Target, single-stranded DNA-binding protein from Synechococcaceae cyanobacterium SM2_3_2: MNQVILIGHLTANPESRYFASGANVTHFRIAVDRPKPRENQPQTDFFHCQAWGKLGDIISEFTRMGHQVAVQGSIHIESYDYEGQLRWKTYVKAENVRFLTSKAEATRLTEVREATAV

Starting binder, a 126-residue nanobody: QVQLVESGGGLVQAGGSLRLSCAVSGRTDGINAMGWFRQAPGKEREFVATIRWRNGETLYADSVKGRFTISRDTAKNMVFLQMNSLKIEDTALYYCAVQQGNEGDLIPDKLWYDYWGQGTQVTVSS

Modelled complex:
């Protein structure tokens, strides 16, 4: 059994990558505050998340930096080659996401972002 | 919640040296790694170097190995990039970035970094 549930806030806008196969992945990172951190300990944990296909599209369309989400998924550990060196990355593969920022607030944040981008 | 301010950019002749600095402020209690990235006109932002905050472990892009050195001062919340033997192709806007959390290996991918500075321009002339 490999299951994780996280509730946190996006640290940046989601970003998508598209592959020649027609697949797509959406990357996002979430900050999860520790409930009772000690003074000399980290206050927040940060998790890298991936969402594939339509779930990724929905996340990219409806979430922005600062939005709160609940993510249900699994922890993945992958190796990759970087310029001849074996490297490792850990991420959450999202299976379900719930948007916890209100629809009205999400819409207002999107409208402000689009207005400032013109 | 984290602010990054780069400094030390400028104009330098090929073969010369330059030292970039990045001051980190705000919520600094979860820094896993600090990195430098660069973006030349018309190109994608690319990885330069990263350093693990806790133990000083480093990773460099092959294009800068032996010429650039990343370092940090954890007491002052600063990261530095010493750039020696500069080449014209090193001309770019240099960004400081922070990755918060507790990742395994250092990751040379901009998508794994949470906060970014505005960048400092480095221009190398012949």
């Amino acid at each position: 059994m490999n299951q994780v549930i996280l509730i946190g806030h996006l640290t940046a806008n989601p970003e998508s990558r598209y592959f020649a196969s027609g697949a797509n992945v959406t990357h996002f990172r979430i900050a999860v505050d520790r409930p009772k951190p000690r003074e000399n300990q980290p206050q927040t944990d940060f998790f890298h998340c991936q969402a594939w296909g339509k779930l990724g599209d929905i996340i990219s369309e409806f979430t922005r930096m600062g939005h709160q989400v609940a993510v249900q998924g699994s922890i993945h550990i992958e190796s990759y080659d970087y310029e001849g060196q074996l490297r490792w990355k850990t991420y959450v593969k999202a299976e379900n996401v719930r948007f916890l920022t209100s629809k009205a607030e999400a819409t207002r944040l999107t409208e402000v972002r689009e207005a400032t981008a013109v | 919640q984290v602010q990054l301010v780069e400094s030390g950019g400028g104009l330098v002749q090929a073969g010369g040296s330059l030292r970039l600095s990045c001051a980190v402020s705000g919520r600094t209690d979860g820094i896993n790694a600090m990195g430098w990235f660069r973006q030349a006109p018309g190109k994608e932002r690319e990885f330069v170097a990263t350093i693990r905050w806790r133990n000083g472990e480093t990773l460099y892009a092959d294009s800068v190995k032996g010429r650039f050195t990343i370092s940090r001062d954890t007491a002052k919340n600063m990261v530095f990039l010493q750039m020696n033997s500069l080449k014209i192709e090193d001309t770019a806007l240099y960004y400081c970035a922070v990755q918060q959390g507790n990742e395994g290996d250092l990751i040379p991918d901009k998508l794994w970094y949470d906060y970014w500075g505005q960048g400092t321009q480095v221009t190398v002339s012949s």

The site lay mostly on the target's strands. In the starting complex, the binder's CDR3 ran across target Arg17, His27, Arg29, Phe46 and His48 and along the stretch from Arg87 to Lys89, while its CDR2 and framework met target Tyr82 and Glu83. Residues are numbered sequentially along each chain, with no antibody scheme applied. All structures and outcomes here were computed, and none was measured experimentally. Each trial mutated the best design so far, called the template.

Trial 1 changed aspartate 29 to tyrosine, aspartate 105 to tyrosine and tryptophan 112 to glutamine, and the variant seemed, by prediction, to bind far less strongly than the template. Binder Asp29, in CDR1, had only grazed target Gln43. In CDR3, Asp105 had hydrogen-bonded to the backbone of target Trp88, and Trp112 had rested against target His27, His48 and Lys89. The variant could not be placed reliably, and no single mutation could be blamed.

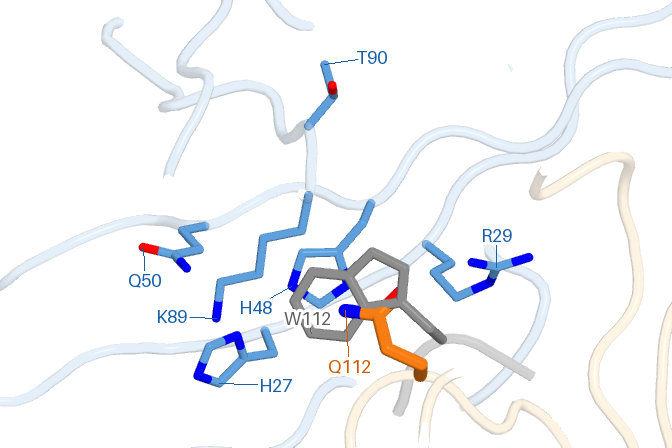
Tryptophan 112 to glutamine near target His27, His48 and Lys89, with the old side chain gray, the new one orange and target residues blue. Each close-up shows one of several predicted models, with close polar atoms joined by dashes; the discussion ignores those that don't recur across predictions.

When trial 2 introduced aspartate 29 to methionine, predicted binding was essentially unchanged. The longer, uncharged side chain lay along the target loop at Asn40, Gln41 and Pro42, where the aspartate had just brushed Gln43. Contact with this loop apparently earned little, and the template stayed.

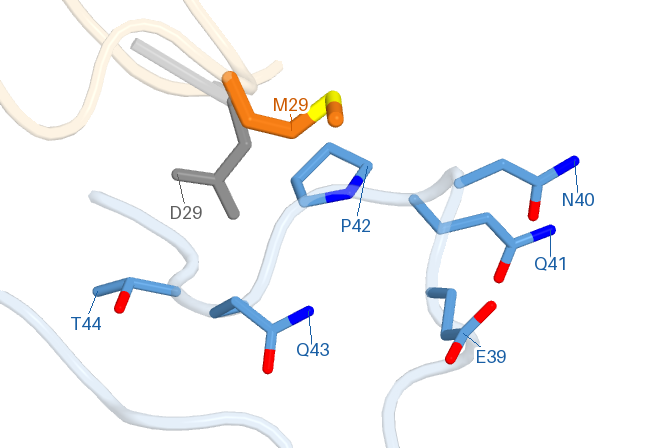
Aspartate 29 to methionine beside target Asn40, Gln41, Pro42 and Gln43.

Trial 3 combined methionine 34 to valine, glycine 104 to proline and tyrosine 115 to asparagine, and the prediction was for improved binding. None of the new residues, in CDR1 and CDR3, touched the target consistently. However, binder Glu103 gained a hydrogen bond to the backbone of target Thr90, and a backbone bond to target Arg29 passed from binder Gln100 to Leu111. Proline may have stiffened CDR3 helpfully, but its effect was not isolated. All three mutations were carried forward.

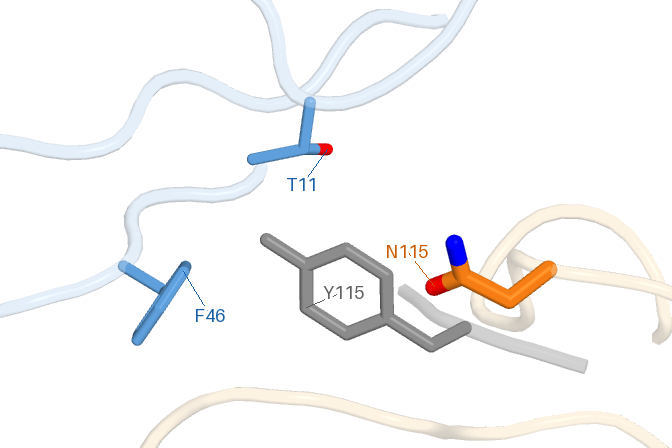
Tyrosine 115 to asparagine near target Thr11 and Phe46.

Bearing leucine 59 to methionine in trial 4, the binder was predicted to bind less strongly. This CDR2 leucine had touched target Tyr82 and Arg87, whereas methionine kept only Tyr82. Binder Phe47 also left Tyr82, and binder Asp62 lost its backbone bond to target Glu83. New salt bridges from binder Glu57 and Lys65 evidently did not compensate, suggesting that the flexible methionine held this edge less well.

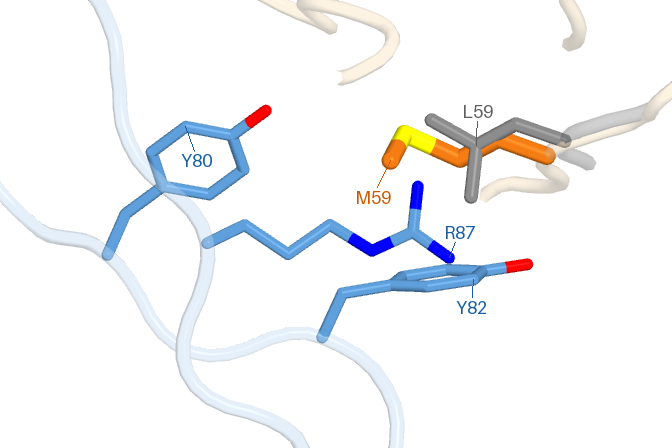
Leucine 59 to methionine near target Tyr80, Tyr82 and Arg87.

In trial 5, the proline 108 to tyrosine variant appeared in the model to bind far less strongly than the template. Both side chains lay against target Tyr80 and Tyr82. Further along CDR3, though, Leu111 lost its backbone bond to target Arg29 and Trp112 left target His27. The compact proline ring probably set a loop shape that tyrosine could not maintain.

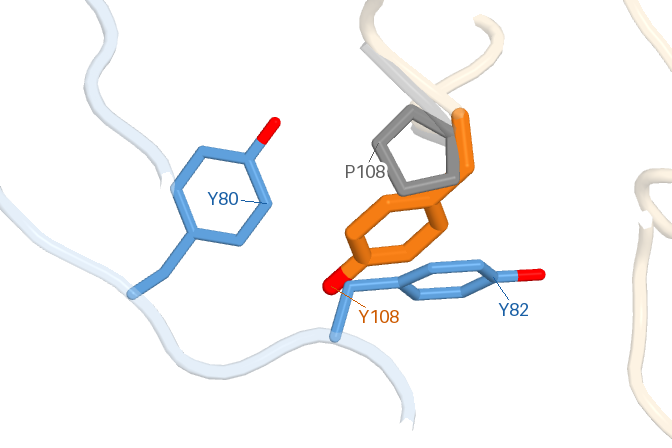
Proline 108 to tyrosine against target Tyr80 and Tyr82.

When leucine 106 to tryptophan was introduced in trial 6, predicted binding weakened. The leucine, in CDR3, had hydrogen-bonded through its backbone to target Arg87, which the tryptophan hardly reached. Binder Glu103 lost its bond to target Thr90, and binder Pro108 left target Tyr80. Despite new salt bridges elsewhere, the bulky ring seemed to have displaced the loop.

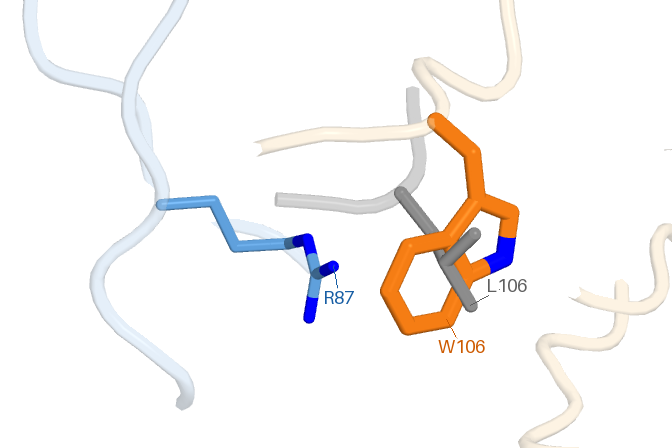
Leucine 106 to tryptophan beside target Arg87.

For trial 7, asparagine 32 to aspartate with glutamine 100 to leucine, the computed verdict was stronger binding. Position 32, in CDR1, made no lasting contact either way. In CDR3, Leu100 kept the glutamine's contact with target Phe46 and added Thr11, a ring and a methyl group that suit a nonpolar partner. Binder Pro104 also settled against target Trp88 and Thr90. Leucine was the likelier contributor, although the pair was never separated, and both entered the template.

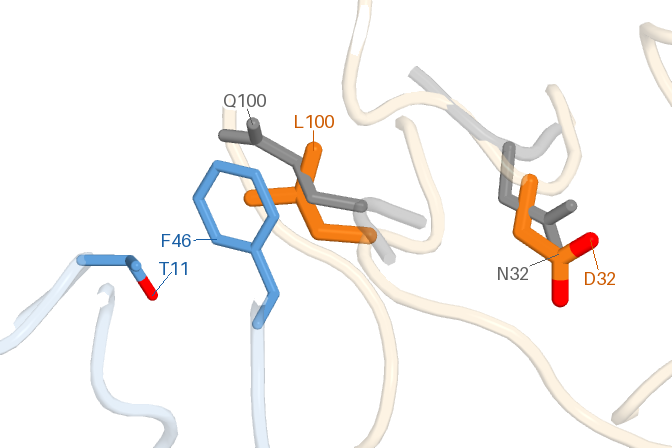
Glutamine 100 to leucine and asparagine 32 to aspartate, with target Thr11 and Phe46.

With isoleucine 107 to tryptophan in trial 8, the binder was expected to bind far less strongly. This CDR3 isoleucine had sat against target Tyr80 and Lys89. The variant had no dependable modelled position on the target, so a lack of room for the large ring was only a plausible guess.

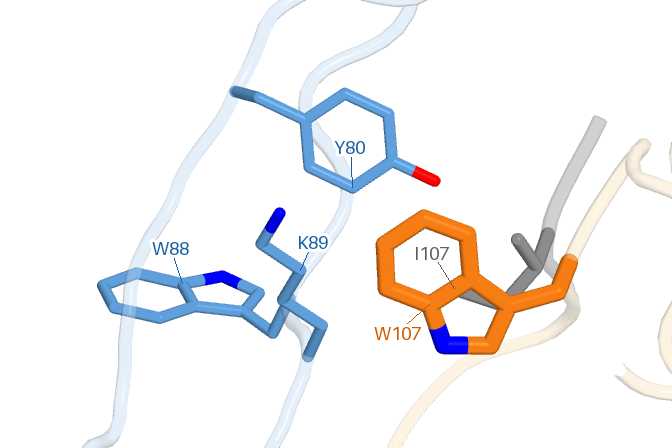
Isoleucine 107 to tryptophan near target Tyr80, Trp88 and Lys89.

The glutamate 103 to glutamine variant of trial 9 seemed, by prediction, to bind more strongly than the template. Glutamine kept the hydrogen bond to the backbone of target Thr90, though not the one to its side chain. Binder Asp105 gained a backbone-to-backbone bond with target Trp88, and binder Trp112 reached target Tyr91, while Ile107 left target Lys89. A neutral amide can donate hydrogen bonds and costs less to bury than a carboxylate, which may have seated CDR3 better along this strand. The mutation was kept.

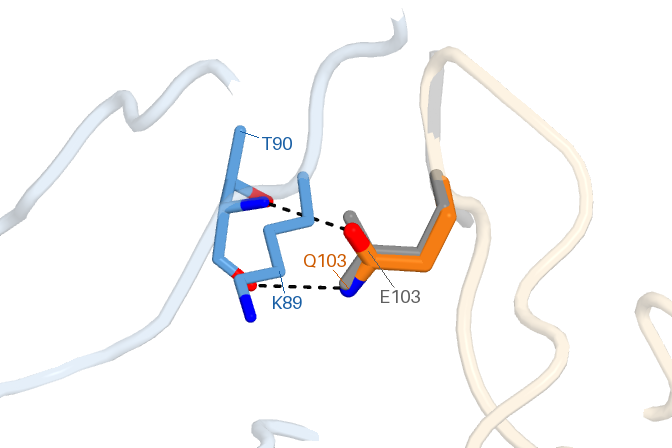
Glutamate 103 to glutamine beside target Lys89 and Thr90.

When trial 10 introduced aspartate 105 to arginine, predicted binding was greatly weakened. The aspartate had lain against target Arg87 and bonded to the backbone of target Trp88 through both its side chain and its main chain. Arginine lost those bonds and put a positive charge next to Arg87, so repulsion probably compounded the loss.

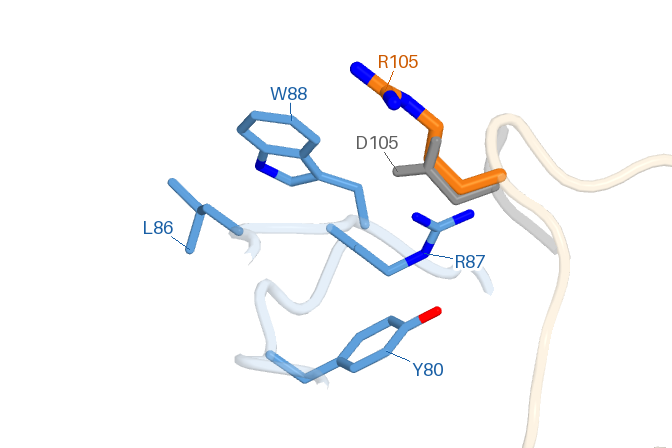
Aspartate 105 to arginine near target Arg87 and Trp88.

Trial 11 changed aspartate 105 to proline, and the prediction was again for much weaker binding. Proline touched target Arg87 and Trp88 but, having neither a backbone NH nor a polar side chain, lost the hydrogen bonds. Binder Gln103 also lost its bond to target Thr90. As no like charge was involved here, the bonds to Trp88 looked like the common factor.

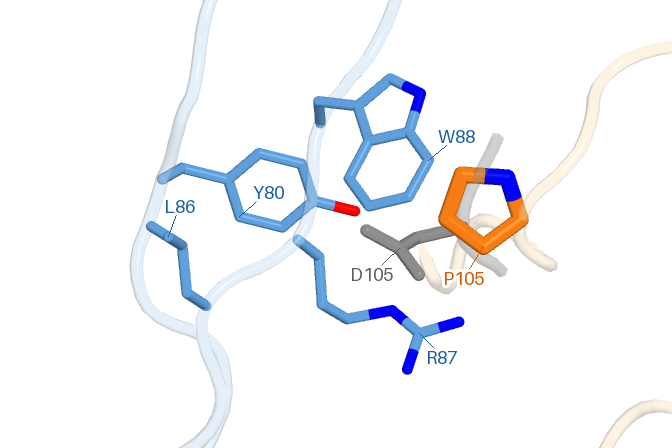
Aspartate 105 to proline near target Arg87 and Trp88.

Bearing leucine 59 to phenylalanine in trial 12, the binder had about the same predicted strength. The ring kept target Tyr82 and Arg87 and added Gln85, while binder Leu106 lost a backbone bond that by then went to target Tyr80. Set beside methionine, this suggested that spanning Tyr82 and Arg87 mattered more than size. Leucine remained in the template.

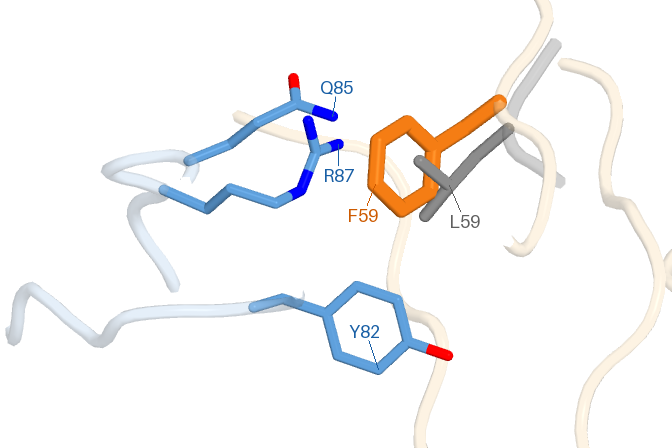
Leucine 59 to phenylalanine near target Tyr82, Gln85 and Arg87.

In trial 13, the tryptophan 112 to tyrosine variant appeared in the model to bind about as strongly as the template. Tryptophan had touched target His27, His48, Lys89 and Tyr91, and tyrosine retained only His48. The contacts did not explain why this cost so little, though an aromatic ring against His48 may have been enough. Tryptophan was retained.

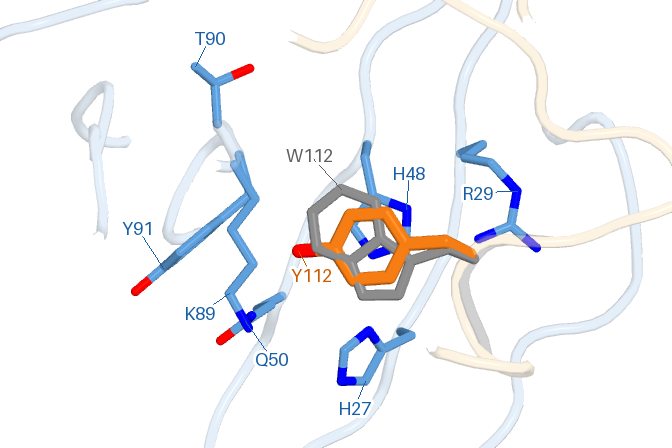
Tryptophan 112 to tyrosine near target His27, His48, Lys89 and Tyr91.

When trial 14 introduced glycine 30 to lysine, tyrosine 113 to threonine and aspartate 114 to asparagine, predicted binding fell sharply. In CDR3, Asn114 still hydrogen-bonded to target Thr11 but could not keep the salt bridge to target Arg29, although Thr113 gained a backbone bond to that arginine. Lys30, in CDR1, reached target Thr44 and Phe46 but brought its charge close to target Arg34. Both charge changes looked ill-suited to this basic surface, but their shares were unknown.

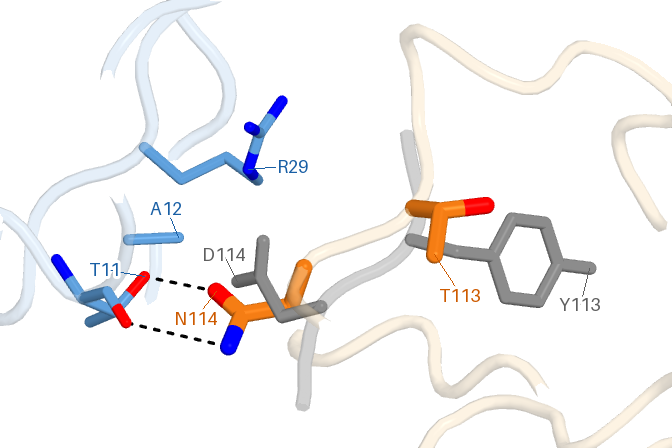
Aspartate 114 to asparagine and tyrosine 113 to threonine near target Thr11, Ala12 and Arg29.

For trial 15, leucine 100 to isoleucine, the computed verdict was weaker binding. Isoleucine stayed on target Phe46 but lost Thr11, and binder Asp114 lost its hydrogen bond to that threonine. The two side chains are similarly hydrophobic, so branching nearer the backbone probably gave a poorer fit.

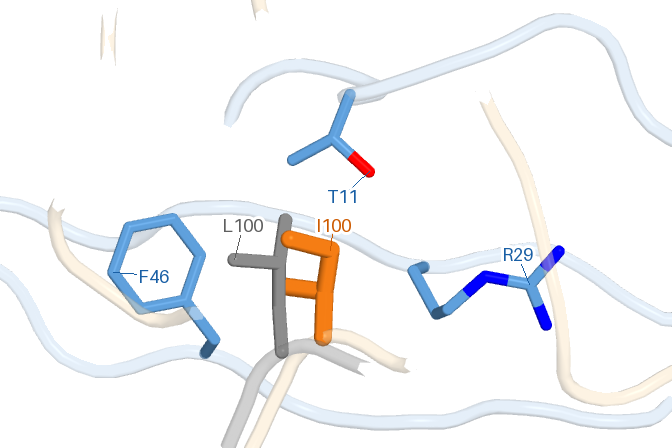
Leucine 100 to isoleucine near target Thr11, Arg29 and Phe46.

With glycine 101 to proline and leucine 111 to phenylalanine in trial 16, the binder was expected to bind less strongly. Pro101 made fuller contact with target Phe46. Phe111 kept the leucine's contacts with target Glu15, Arg17 and His27 and its backbone bond to Arg29, and added Ser16. These gains did not account for the result; strain in CDR3 from either mutation was possible.

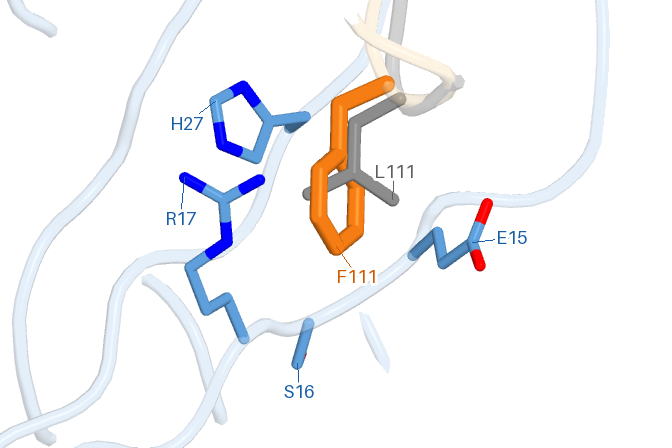
Leucine 111 to phenylalanine near target Glu15, Ser16, Arg17 and His27.

Trial 17 paired leucine 100 with a change to phenylalanine and took glutamine 103 to aspartate, and the variant seemed, by prediction, to bind far less strongly than the template. Phe100 kept target Phe46 and gained a backbone bond to Arg29, but lost Thr11. The shorter, charged Asp103 lost the bond to target Thr90, and binder Pro104 came away from target Trp88, Lys89 and Thr90. Both mutations gave up contacts that earlier trials had favored, and either could have been responsible.

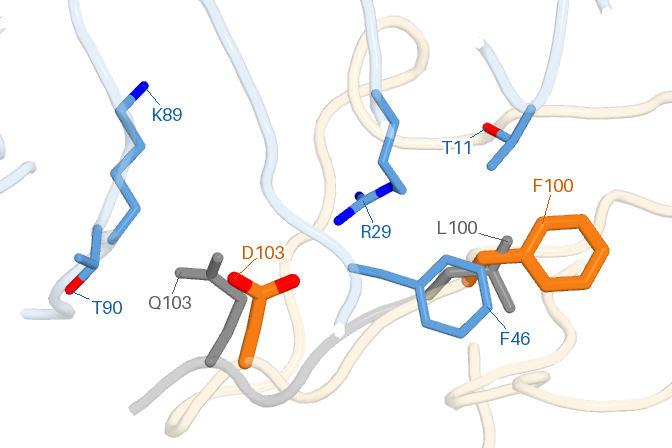
Leucine 100 to phenylalanine and glutamine 103 to aspartate near target Thr11, Arg29, Phe46 and Thr90.

The best design overall came from trial 9 and carried Asp32, Val34, Leu100, Gln103, Pro104 and Asn115. It was predicted to bind far better than the starting binder, with a confidently modelled interface.

Final binder: QVQLVESGGGLVQAGGSLRLSCAVSGRTDGIDAVGWFRQAPGKEREFVATIRWRNGETLYADSVKGRFTISRDTAKNMVFLQMNSLKIEDTALYYCAVQLGNQPDLIPDKLWYDNWGQGTQVTVSS

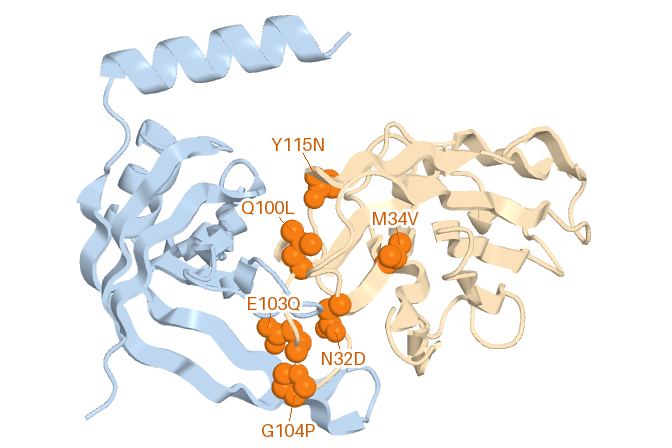
The whole final complex, with the target pale blue, the binder pale orange and side chains that differ from the start as orange spheres.

The predictions favored a binder whose CDR3 followed the target strand from Arg87 to Thr90, with a neutral glutamine at 103 bonding to Thr90 and an aspartate at 105 bonding to the backbone of Trp88. Proline 104 fitted between them, though it was never tested alone. Leucine suited position 100, where it spanned target Thr11 and Phe46, and proline suited 108, against target Tyr80 and Tyr82. Binder Asp109 and Asp114 paired with target Arg17 and Arg29, and Leu111 covered target Glu15, Arg17 and His27. Position 112 accepted tryptophan or tyrosine against target His48. Outside CDR3, position 59 took leucine or phenylalanine across target Tyr82 and Arg87, supported by framework Phe47 and Asp62.

The predictions disfavored large aromatic residues at binder positions 106 to 108, methionine at 59, isoleucine at 100 and replacements at 105 that broke the bonds to target Trp88. They also argued against positive charge beside the target's arginines and, less certainly, against removing the charge at 114. Extra contact alone was a poor guide, and the favored designs kept CDR3 seated and its hydrogen bonds to the target backbone intact.